# Shaping a nanobody against an archaeal DUF1801 protein

The target is a DUF1801 domain-containing protein from a Nanoarchaeales archaeon: MKHTKFENLDVKREYYKFPKKMQTKMLELREIIFEVANNNKNIGKISETLKWGEPTYQANQSKTGSPIKINYKQEMGTNFSMYVMSSTDLIETFKKNYPKTFYYTGTREVIINSNKKIPRKEIYHCIELALTYKFKETSKKKK

The starting binder is a nanobody (VHH) of 112 residues: EVQLVESGGGLVQAGGSLRLSCVASGIDVRNSLLAWYRQPPGNERDWVATILPFGTSYADSVKGRFTVSRDNAKNTLYLQMNSLEPEDTATYYCWDYPNKIWGQGTLVTVSS

Computed backbone of the complex, before any changes:
């Protein structure tokens, strides 16, 4: 599998701690994040870091997008999670667009089944919405 | 408001079986992310099992002996515990992941 080079080796090490079956799917999601950024000029270069030990992706060019976090816990069985900022309405937007594609919980979590093909069109759009998110209260403060 | 009420605990001999119940209100167990945890005397809460819309998972210590299931009509989560061992002695809690709500717990004591 081709994948984008890891410039942050701590993140690389974290991915290789996950069970092998999960690694493949989680790395595929990582590649989609970079693909979205490469295809959208408003996103620009992606910062890949660990936040609280978890792979985290942030658009460097925009200060207003939501970070994306990816993680796996054994309690989730064969499922892993993509997280967005809790202060956004992104989960509500994802539910409206894709009510049956993923399991959604709370204000920040999208649960993805690793035993199925990742729905690339749907997750691509969700990632783009997150990375281009405009905080509504920022507009009010400009006045 | 979410409420979870556990029942079915008690004293059982090693090798025996018990079925715990967790009756939910304020959520629909059909589409919920629910878990069982247990707290042995003097210890922290340990994860036991999770049920999601897309499957189940179990801690290694209970695999093959415990089964989580749900009854959508009764809005109830079950934990069937077979081949019980003294190490299974604990207070068992139902946990609603999205709302971060615990039940009150039900005590299981396994005697040798």
């Amino acid at each position: 599998m081709k994948h984008t080079k890891f410039e942050n080796l701590d993140v690389k090490r974290e991915y290789y701690k996950f069970p092998k079956k999960m690694q493949t799917k989680m790395l595929e999601l990582r590649e989609i994040i970079f693909e979205v950024a490469n295809n959208n000029k408003n996103i620009g270069k992606i910062s890949e870091t660990l936040k609280w030990g978890e792979p985290t992706y942030q658009a460097n060019q925009s200060k207003t997008g939501s970070p994306i976090k990816i993680n796996y816990k054994q309690e989730m069985g064969t499922n892993f999670s993509m997280y967005v900022m809790s202060s956004t309405d992104l989960i509500e937007t994802f539910k409206k667009n894709y009510p049956k594609t993923f399991y959604y919980t709370g204000t920040r979590e999208v649960i993805i089944n690793s035993n199925k093909k990742i729905p690339r069109k749907e997750i691509y759009h969700c990632i783009e919405l997150a990375l281009t998110y405009k905080f509504k209260e920022t507009s009010k403060k400009k006045k | 408001e979410v409420q979870l009420v556990e029942s079915g605990g008690g004293l059982v001999q090693a090798g025996g079986s018990l079925r715990l119940s967790c009756v939910a209100s304020g959520i629909d167990v059909r589409n919920s992310l629910l878990a069982w945890y247990r707290q042995p005397p003097g210890n922290e809460r340990d994860w036991v099992a999770t049920i999601l819309p897309f499957g189940t998972s179990y801690a290694d210590s209970v695999k093959g002996r415990f089964t989580v299931s749900r009854d959508n009509a009764k809005n109830t989560l079950y934990l069937q515990m077979n081949s019980l061992e003294p190490e299974d002695t604990a207070t068992y809690y139902c946990w609603d992941y999205p709302n971060k709500i615990w039940g009150q717990g039900t005590l299981v004591t396994v005697s040798s």

Numbering runs sequentially along each chain rather than by an antibody scheme. The site takes in the target's helical Q74, E75 and M76, the loop after them, and strand residues including N79, Y103, T105 and E109. At the start, binder residues N31, L33, P53 and F54 gather around target Y103. Binder W47, T50 and S57 meet target E75, while Y97 and P98 in CDR3 reach target E109 and T105.

Structures and binding changes here are computed, not measured, and reflect how a structure prediction model rates each variant's interface. Every candidate is made from the best design so far and compared with it, and every substitution is in the binder.

## 1. L52N

L52, in CDR2, only grazes target N79. What happens when it becomes a polar asparagine?

Prediction: The candidate scores below the starting design, and leucine stays. No reliable pose emerges, so contacts cannot explain the loss.

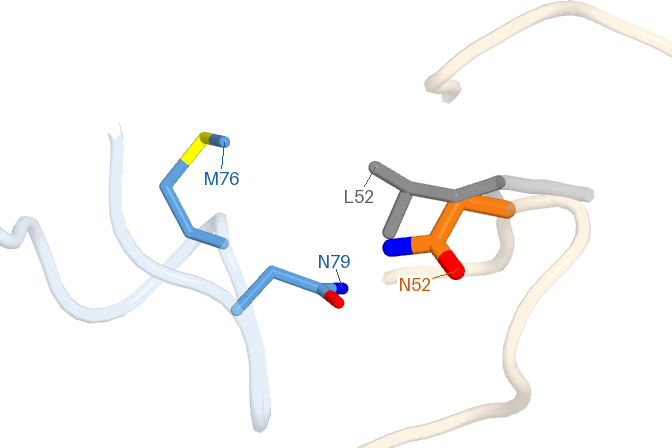
L52N near target M76 and N79, with the old side chain in gray, the new one in orange and target residues in blue. Each close-up shows one of several predicted models, with close polar atoms joined by dashes; the text follows the consensus of the predictions, so the two can differ.

## 2. P53H

P53, also in CDR2, rests against target Y103. How does histidine fare in its place?

Prediction: It is predicted to bind worse and is dropped. H53 makes no consistent target contact, although binder L52 now lies against Y103. Proline's compact ring may suit this spot, and its rigidity may help shape the loop.

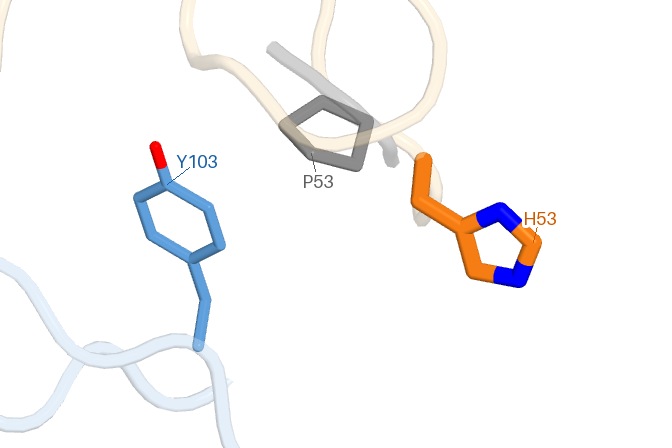
P53H beside target Y103.

## 3. L52F+S57R

In CDR2, L52 brushes target N79 and S57 hydrogen-bonds to the backbone of target E75. What do larger side chains at both positions do?

Prediction: The pair scores far below the starting design, which is retained. The pose is too uncertain to interpret. Crowding is possible, but neither substitution can be blamed alone.

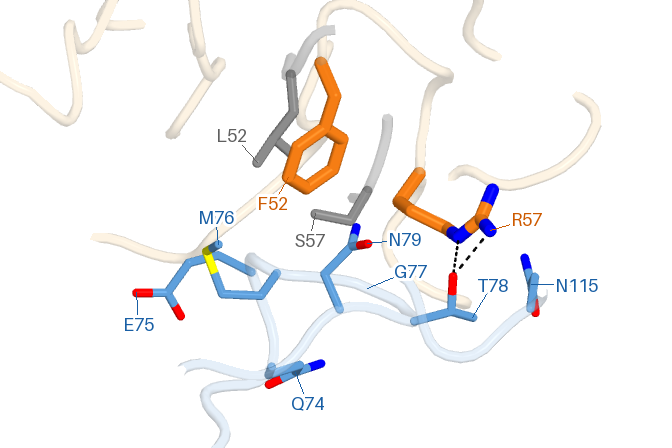
L52F+S57R with the target stretch from Q74 to N79, and N115.

## 4. S32A+L52D

S32, in CDR1, makes only slight contact with target Y103, as L52 does with target N79. What follows from pairing alanine at 32 with an acid at 52?

Prediction: This candidate is predicted to bind better, and both substitutions are carried forward. A32 still only grazes Y103, whereas D52 lies against it and hydrogen-bonds to target N79 and N113.

The pose shifts. Binder P53 and F54 lose their packing on Y103, and L33 leaves target M76. F54 now meets target N115 and K116, and T50 settles against target G77. Aspartate's carboxylate plausibly suits the asparagine amides, though this candidate cannot separate the two substitutions.

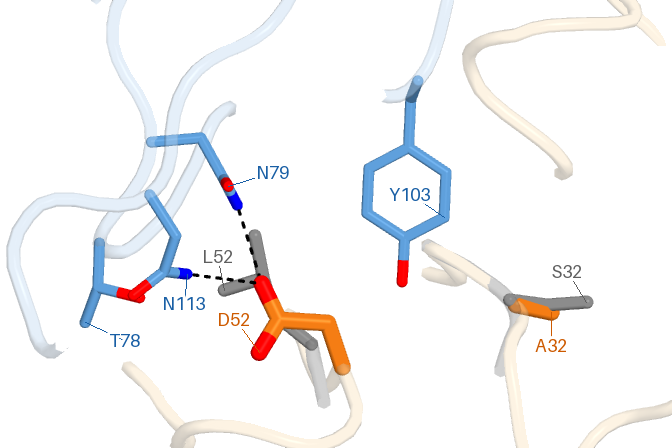
S32A+L52D with target T78, N79, Y103 and N113, the old binder laid onto the new pose.

## 5. F54I

F54, in CDR2, lies against target N113 and K116, and its backbone hydrogen-bonds to target N115. How does isoleucine compare with the aromatic ring?

Prediction: Modelled binding is far worse, so phenylalanine stays. With no dependable pose the cause is unclear, but hydrophobicity alone seems insufficient here.

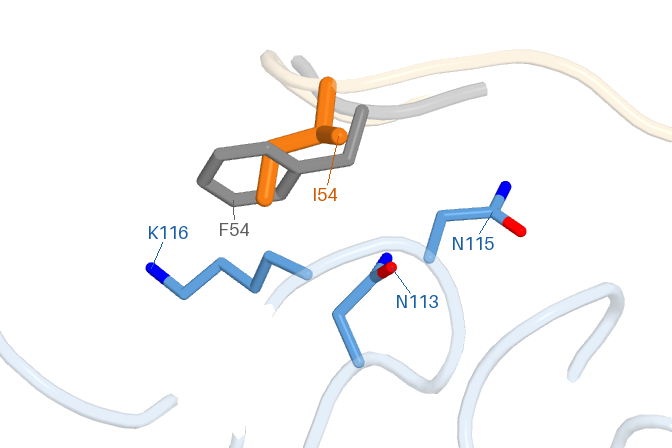
F54I near target N113, N115 and K116.

## 6. S57N

S57 now sits against target G77. What does the longer asparagine do there?

Prediction: It scores below the best design so far and is set aside. N57 keeps the G77 contact and hydrogen-bonds to the backbone of target Q74, while binder D52 gains a bond to target T78. These added contacts do not explain the decline.

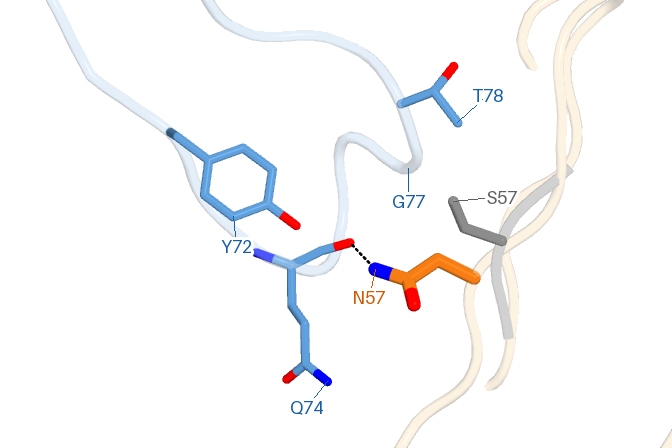
S57N with target Y72, Q74, G77 and T78.

## 7. F54Y

F54 contacts target N113, N115 and K116. What is the effect of adding a hydroxyl to its ring?

Prediction: Tyrosine scores above phenylalanine and is adopted. Y54 keeps the earlier contacts and also packs against N115, and binder D52 picks up a hydrogen bond to target T78. A more polar ring probably fits better among these polar side chains.

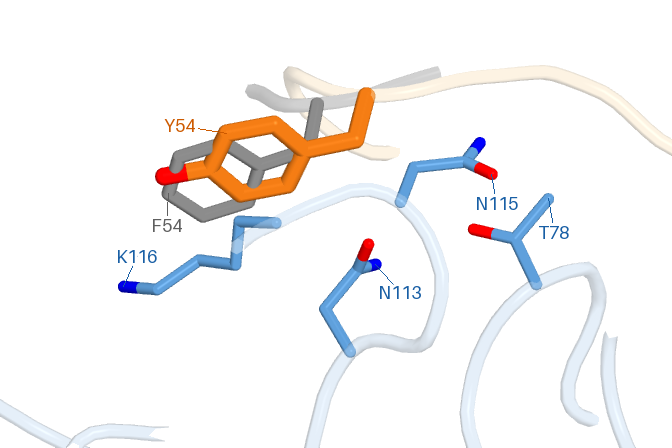
F54Y with target T78, N113, N115 and K116.

## 8. T56I

T56, in CDR2, has no lasting contact with the target. What comes of making it isoleucine?

Prediction: The candidate is predicted to bind better and becomes the best design so far. I56 makes no consistent contact either, but binder T50 now touches target M76. An indirect effect on the loop's shape is possible, though the contacts do not establish it.

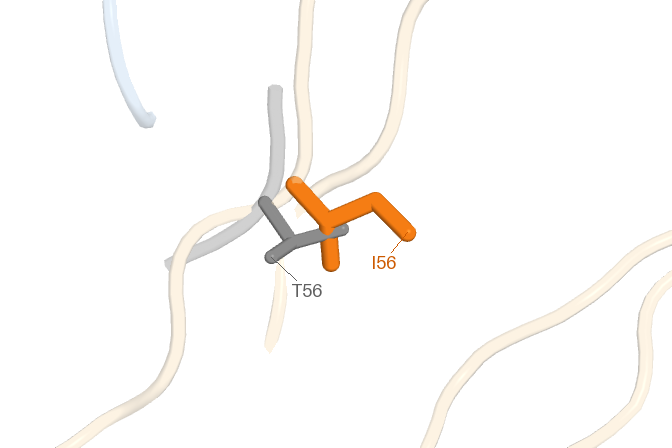
T56I, with no target residue close enough to be drawn.

## 9. D52S

D52 hydrogen-bonds to target N79 and N113. How does the shorter, uncharged serine perform?

Prediction: The score falls far below the best design so far, and aspartate remains. S52 only brushes N79. Binder T50 loses its packing on target M76 and G77, Y54 loses its backbone bond to target N115, and P53 and Y54 lean on target Y103.

Since only position 52 changes, this supports aspartate as an anchor for CDR2. Serine probably lacks the reach and the strong hydrogen-bond acceptors to link the asparagines.

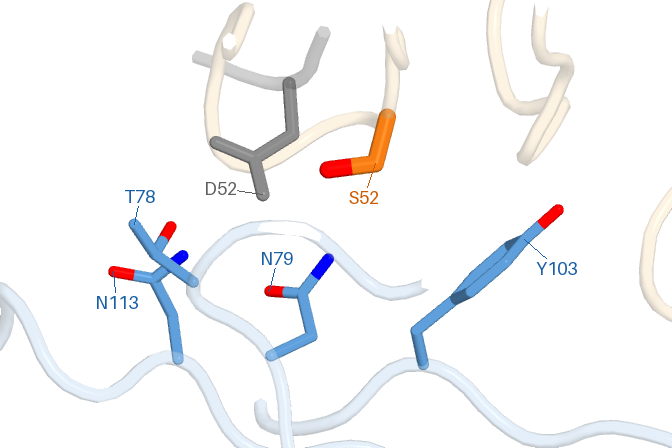
D52S with target T78, N79, Y103 and N113.

## 10. N31Q

N31, in CDR1, hydrogen-bonds through its backbone to target Y103. What does lengthening its side chain do?

Prediction: The candidate scores about level with the best design so far, and N31 stays. Q31 makes the same backbone bond, which likely explains why the extra carbon matters little.

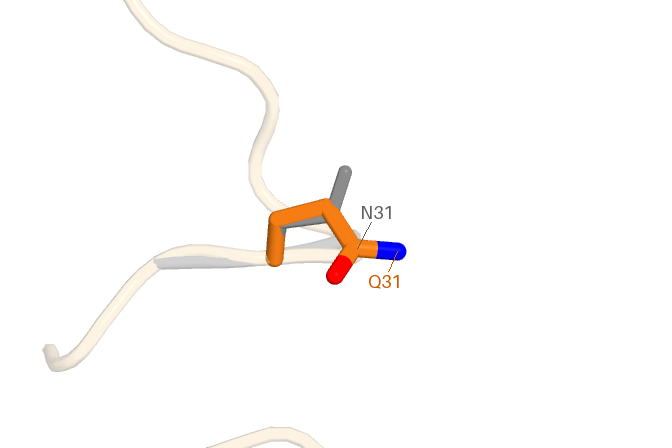
N31Q, with no target residue close enough to be drawn.

## 11. Y54T

Y54 lies against target N113 and K116, hydrogen-bonds to K116, and makes a backbone bond to target N115. What happens when threonine replaces it?

Prediction: Predicted binding improves, and T54 is carried forward. It hydrogen-bonds to target T78, N113 and N115, packs against N113, N115 and K116, and retains the backbone bond. The hydrogen bond to K116 goes, as does binder T50's contact with target M76.

A hydroxyl close to the backbone seems well placed for this polar patch. Isoleucine branches in the same way but fares poorly, which points to threonine's hydroxyl or smaller size as the advantage.

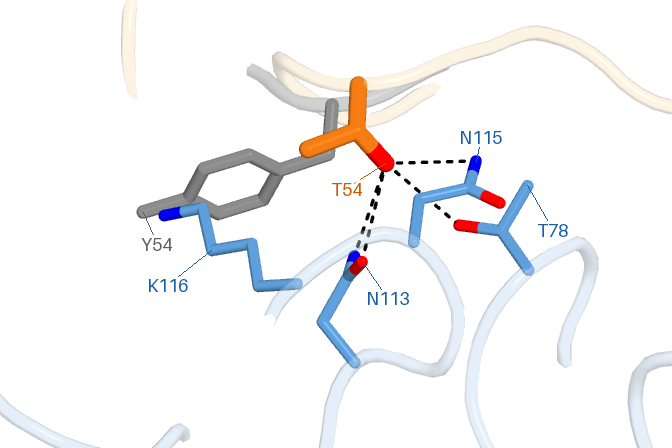
Y54T with target T78, N113, N115 and K116.

## 12. L33R

L33, in CDR1, nestles against target Y103 and I111, with the acidic E109 nearby. How does arginine fare there?

Prediction: It is predicted to bind far worse and is discarded. In a different pose, R33 forms a salt bridge with E109 and touches target M76 and I111, but no longer packs against Y103. The charge pair apparently cannot make up for losing leucine's hydrophobic fit.

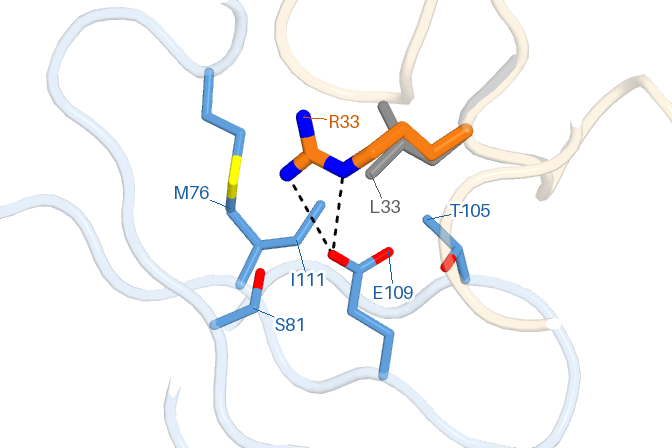
L33R with target M76, E109 and I111, the old binder laid onto the new pose.

## 13. T50V

T50, in CDR2, hydrogen-bonds to the backbone of target E75 and rests on target G77. What changes with valine, which has a methyl in place of the hydroxyl?

Prediction: Valine scores below threonine, so T50 stays. V50 only skims target E75, M76 and G77. Binder S57 also loses G77, while Y97 gains M76. Because the two side chains are so alike in shape, the missing hydrogen bond is the likely cost.

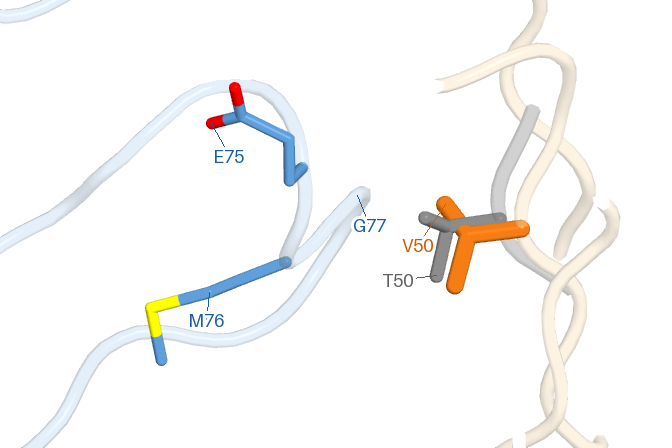
T50V with target E75, M76 and G77.

## 14. T50F

What if the same T50, with its bond to target E75 and its contact with G77, becomes phenylalanine?

Prediction: The candidate lands far below the best design so far and is not kept. F50 packs against target M76 and G77, and binder Y97 gains M76, but the E75 bond is gone. Binder D52 and T54 lose their bonds to target T78, and T54 its backbone bond to N115. The bulky ring probably disturbs the neighboring polar network on top of removing the hydroxyl.

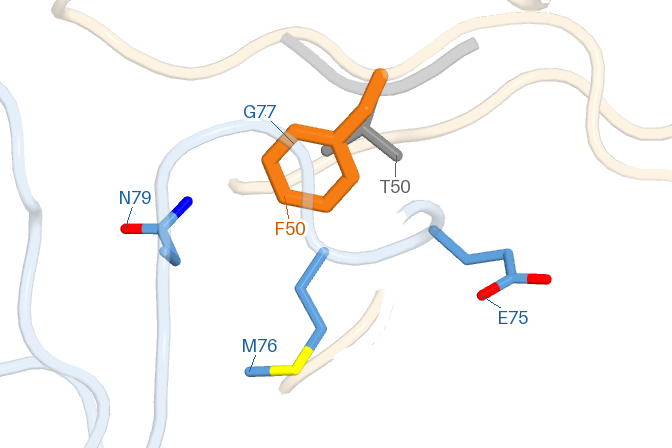
T50F with target E75, M76, G77 and N79.

## 15. P53W

P53 now has only marginal contact with target Y103. What does the large tryptophan do in its place?

Prediction: Far worse binding is predicted, and proline is retained. W53 packs against target N79 and Y103, binder Y37 and Y97 reach target E75, and D52 bonds to the backbone of target T78. However, binder N31 loses its bond to Y103, and L33 loses both Y103 and I111. The ring seems to gain contacts at CDR1's expense and, like histidine, gives up proline's backbone constraint.

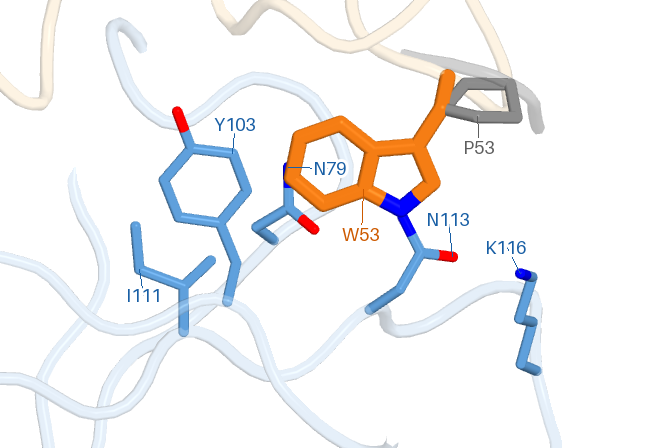
P53W with target N79, Y103, I111, N113 and K116.

## 16. S57N

S57 still rests against target G77. How does asparagine compare now that the binder carries T54 and I56?

Prediction: The score is essentially unchanged, so serine stays. N57 again touches G77 and bonds to the backbone of target Q74, and binder T50 and Y97 gain contact with target M76. The added contacts bring no predicted benefit in either background.

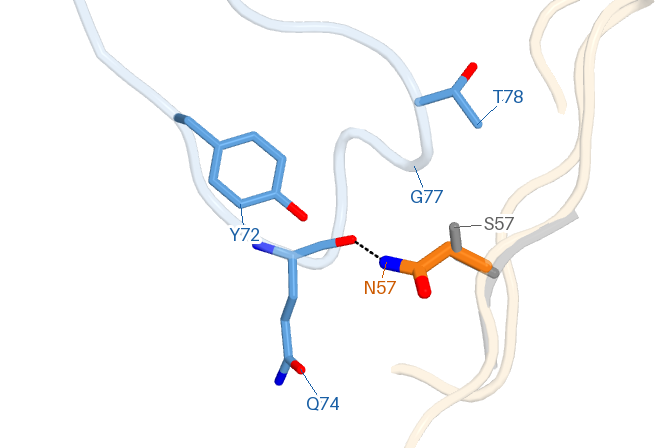
S57N with target Y72, Q74, G77 and T78.

## The resulting design

The best design overall is candidate 11, which carries S32A+L52D+F54T+T56I relative to the start. It scores far above the starting nanobody, and its interface is predicted with confidence.

Its sequence is: EVQLVESGGGLVQAGGSLRLSCVASGIDVRNALLAWYRQPPGNERDWVATIDPTGISYADSVKGRFTVSRDNAKNTLYLQMNSLEPEDTATYYCWDYPNKIWGQGTLVTVSS

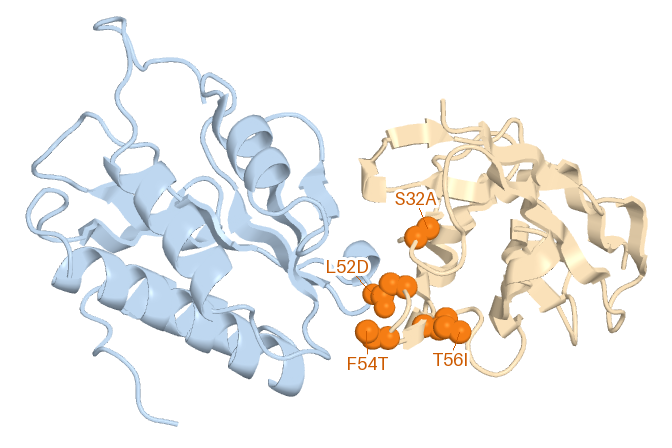
The final complex, with the target in pale blue, the binder in pale orange and the side chains that differ from the start as orange spheres.

## What this target wants from a binder

The predictions favor a CDR2 built on short hydrogen-bonding side chains. Aspartate at binder position 52 engages target T78, N79 and N113. Threonine at 54 binds T78, N113 and N115 and lies against K116, while threonine at 50 reaches the backbone of E75.

Beside this network, they favor hydrophobic leucine at 33 against target Y103 and I111, proline at 53 and a small serine at 57. Isoleucine at 56 helps without steady target contact, whereas alanine at 32 is never tested alone. Position 31 bonds through its backbone and accepts asparagine or glutamine. Binder W47 on target Q74 and E75, Y97 on E109 and I111, P98 on Y103 and K100 on T105 complete the modelled interface, though none is varied.

The predictions disfavor losing the hydroxyl at 50, serine or asparagine at 52, histidine or tryptophan at 53, isoleucine at 54 and arginine at 33. A new salt bridge or extra packing is not expected to pay off when it disrupts the CDR2 hydrogen bonds or CDR1's hold on target Y103.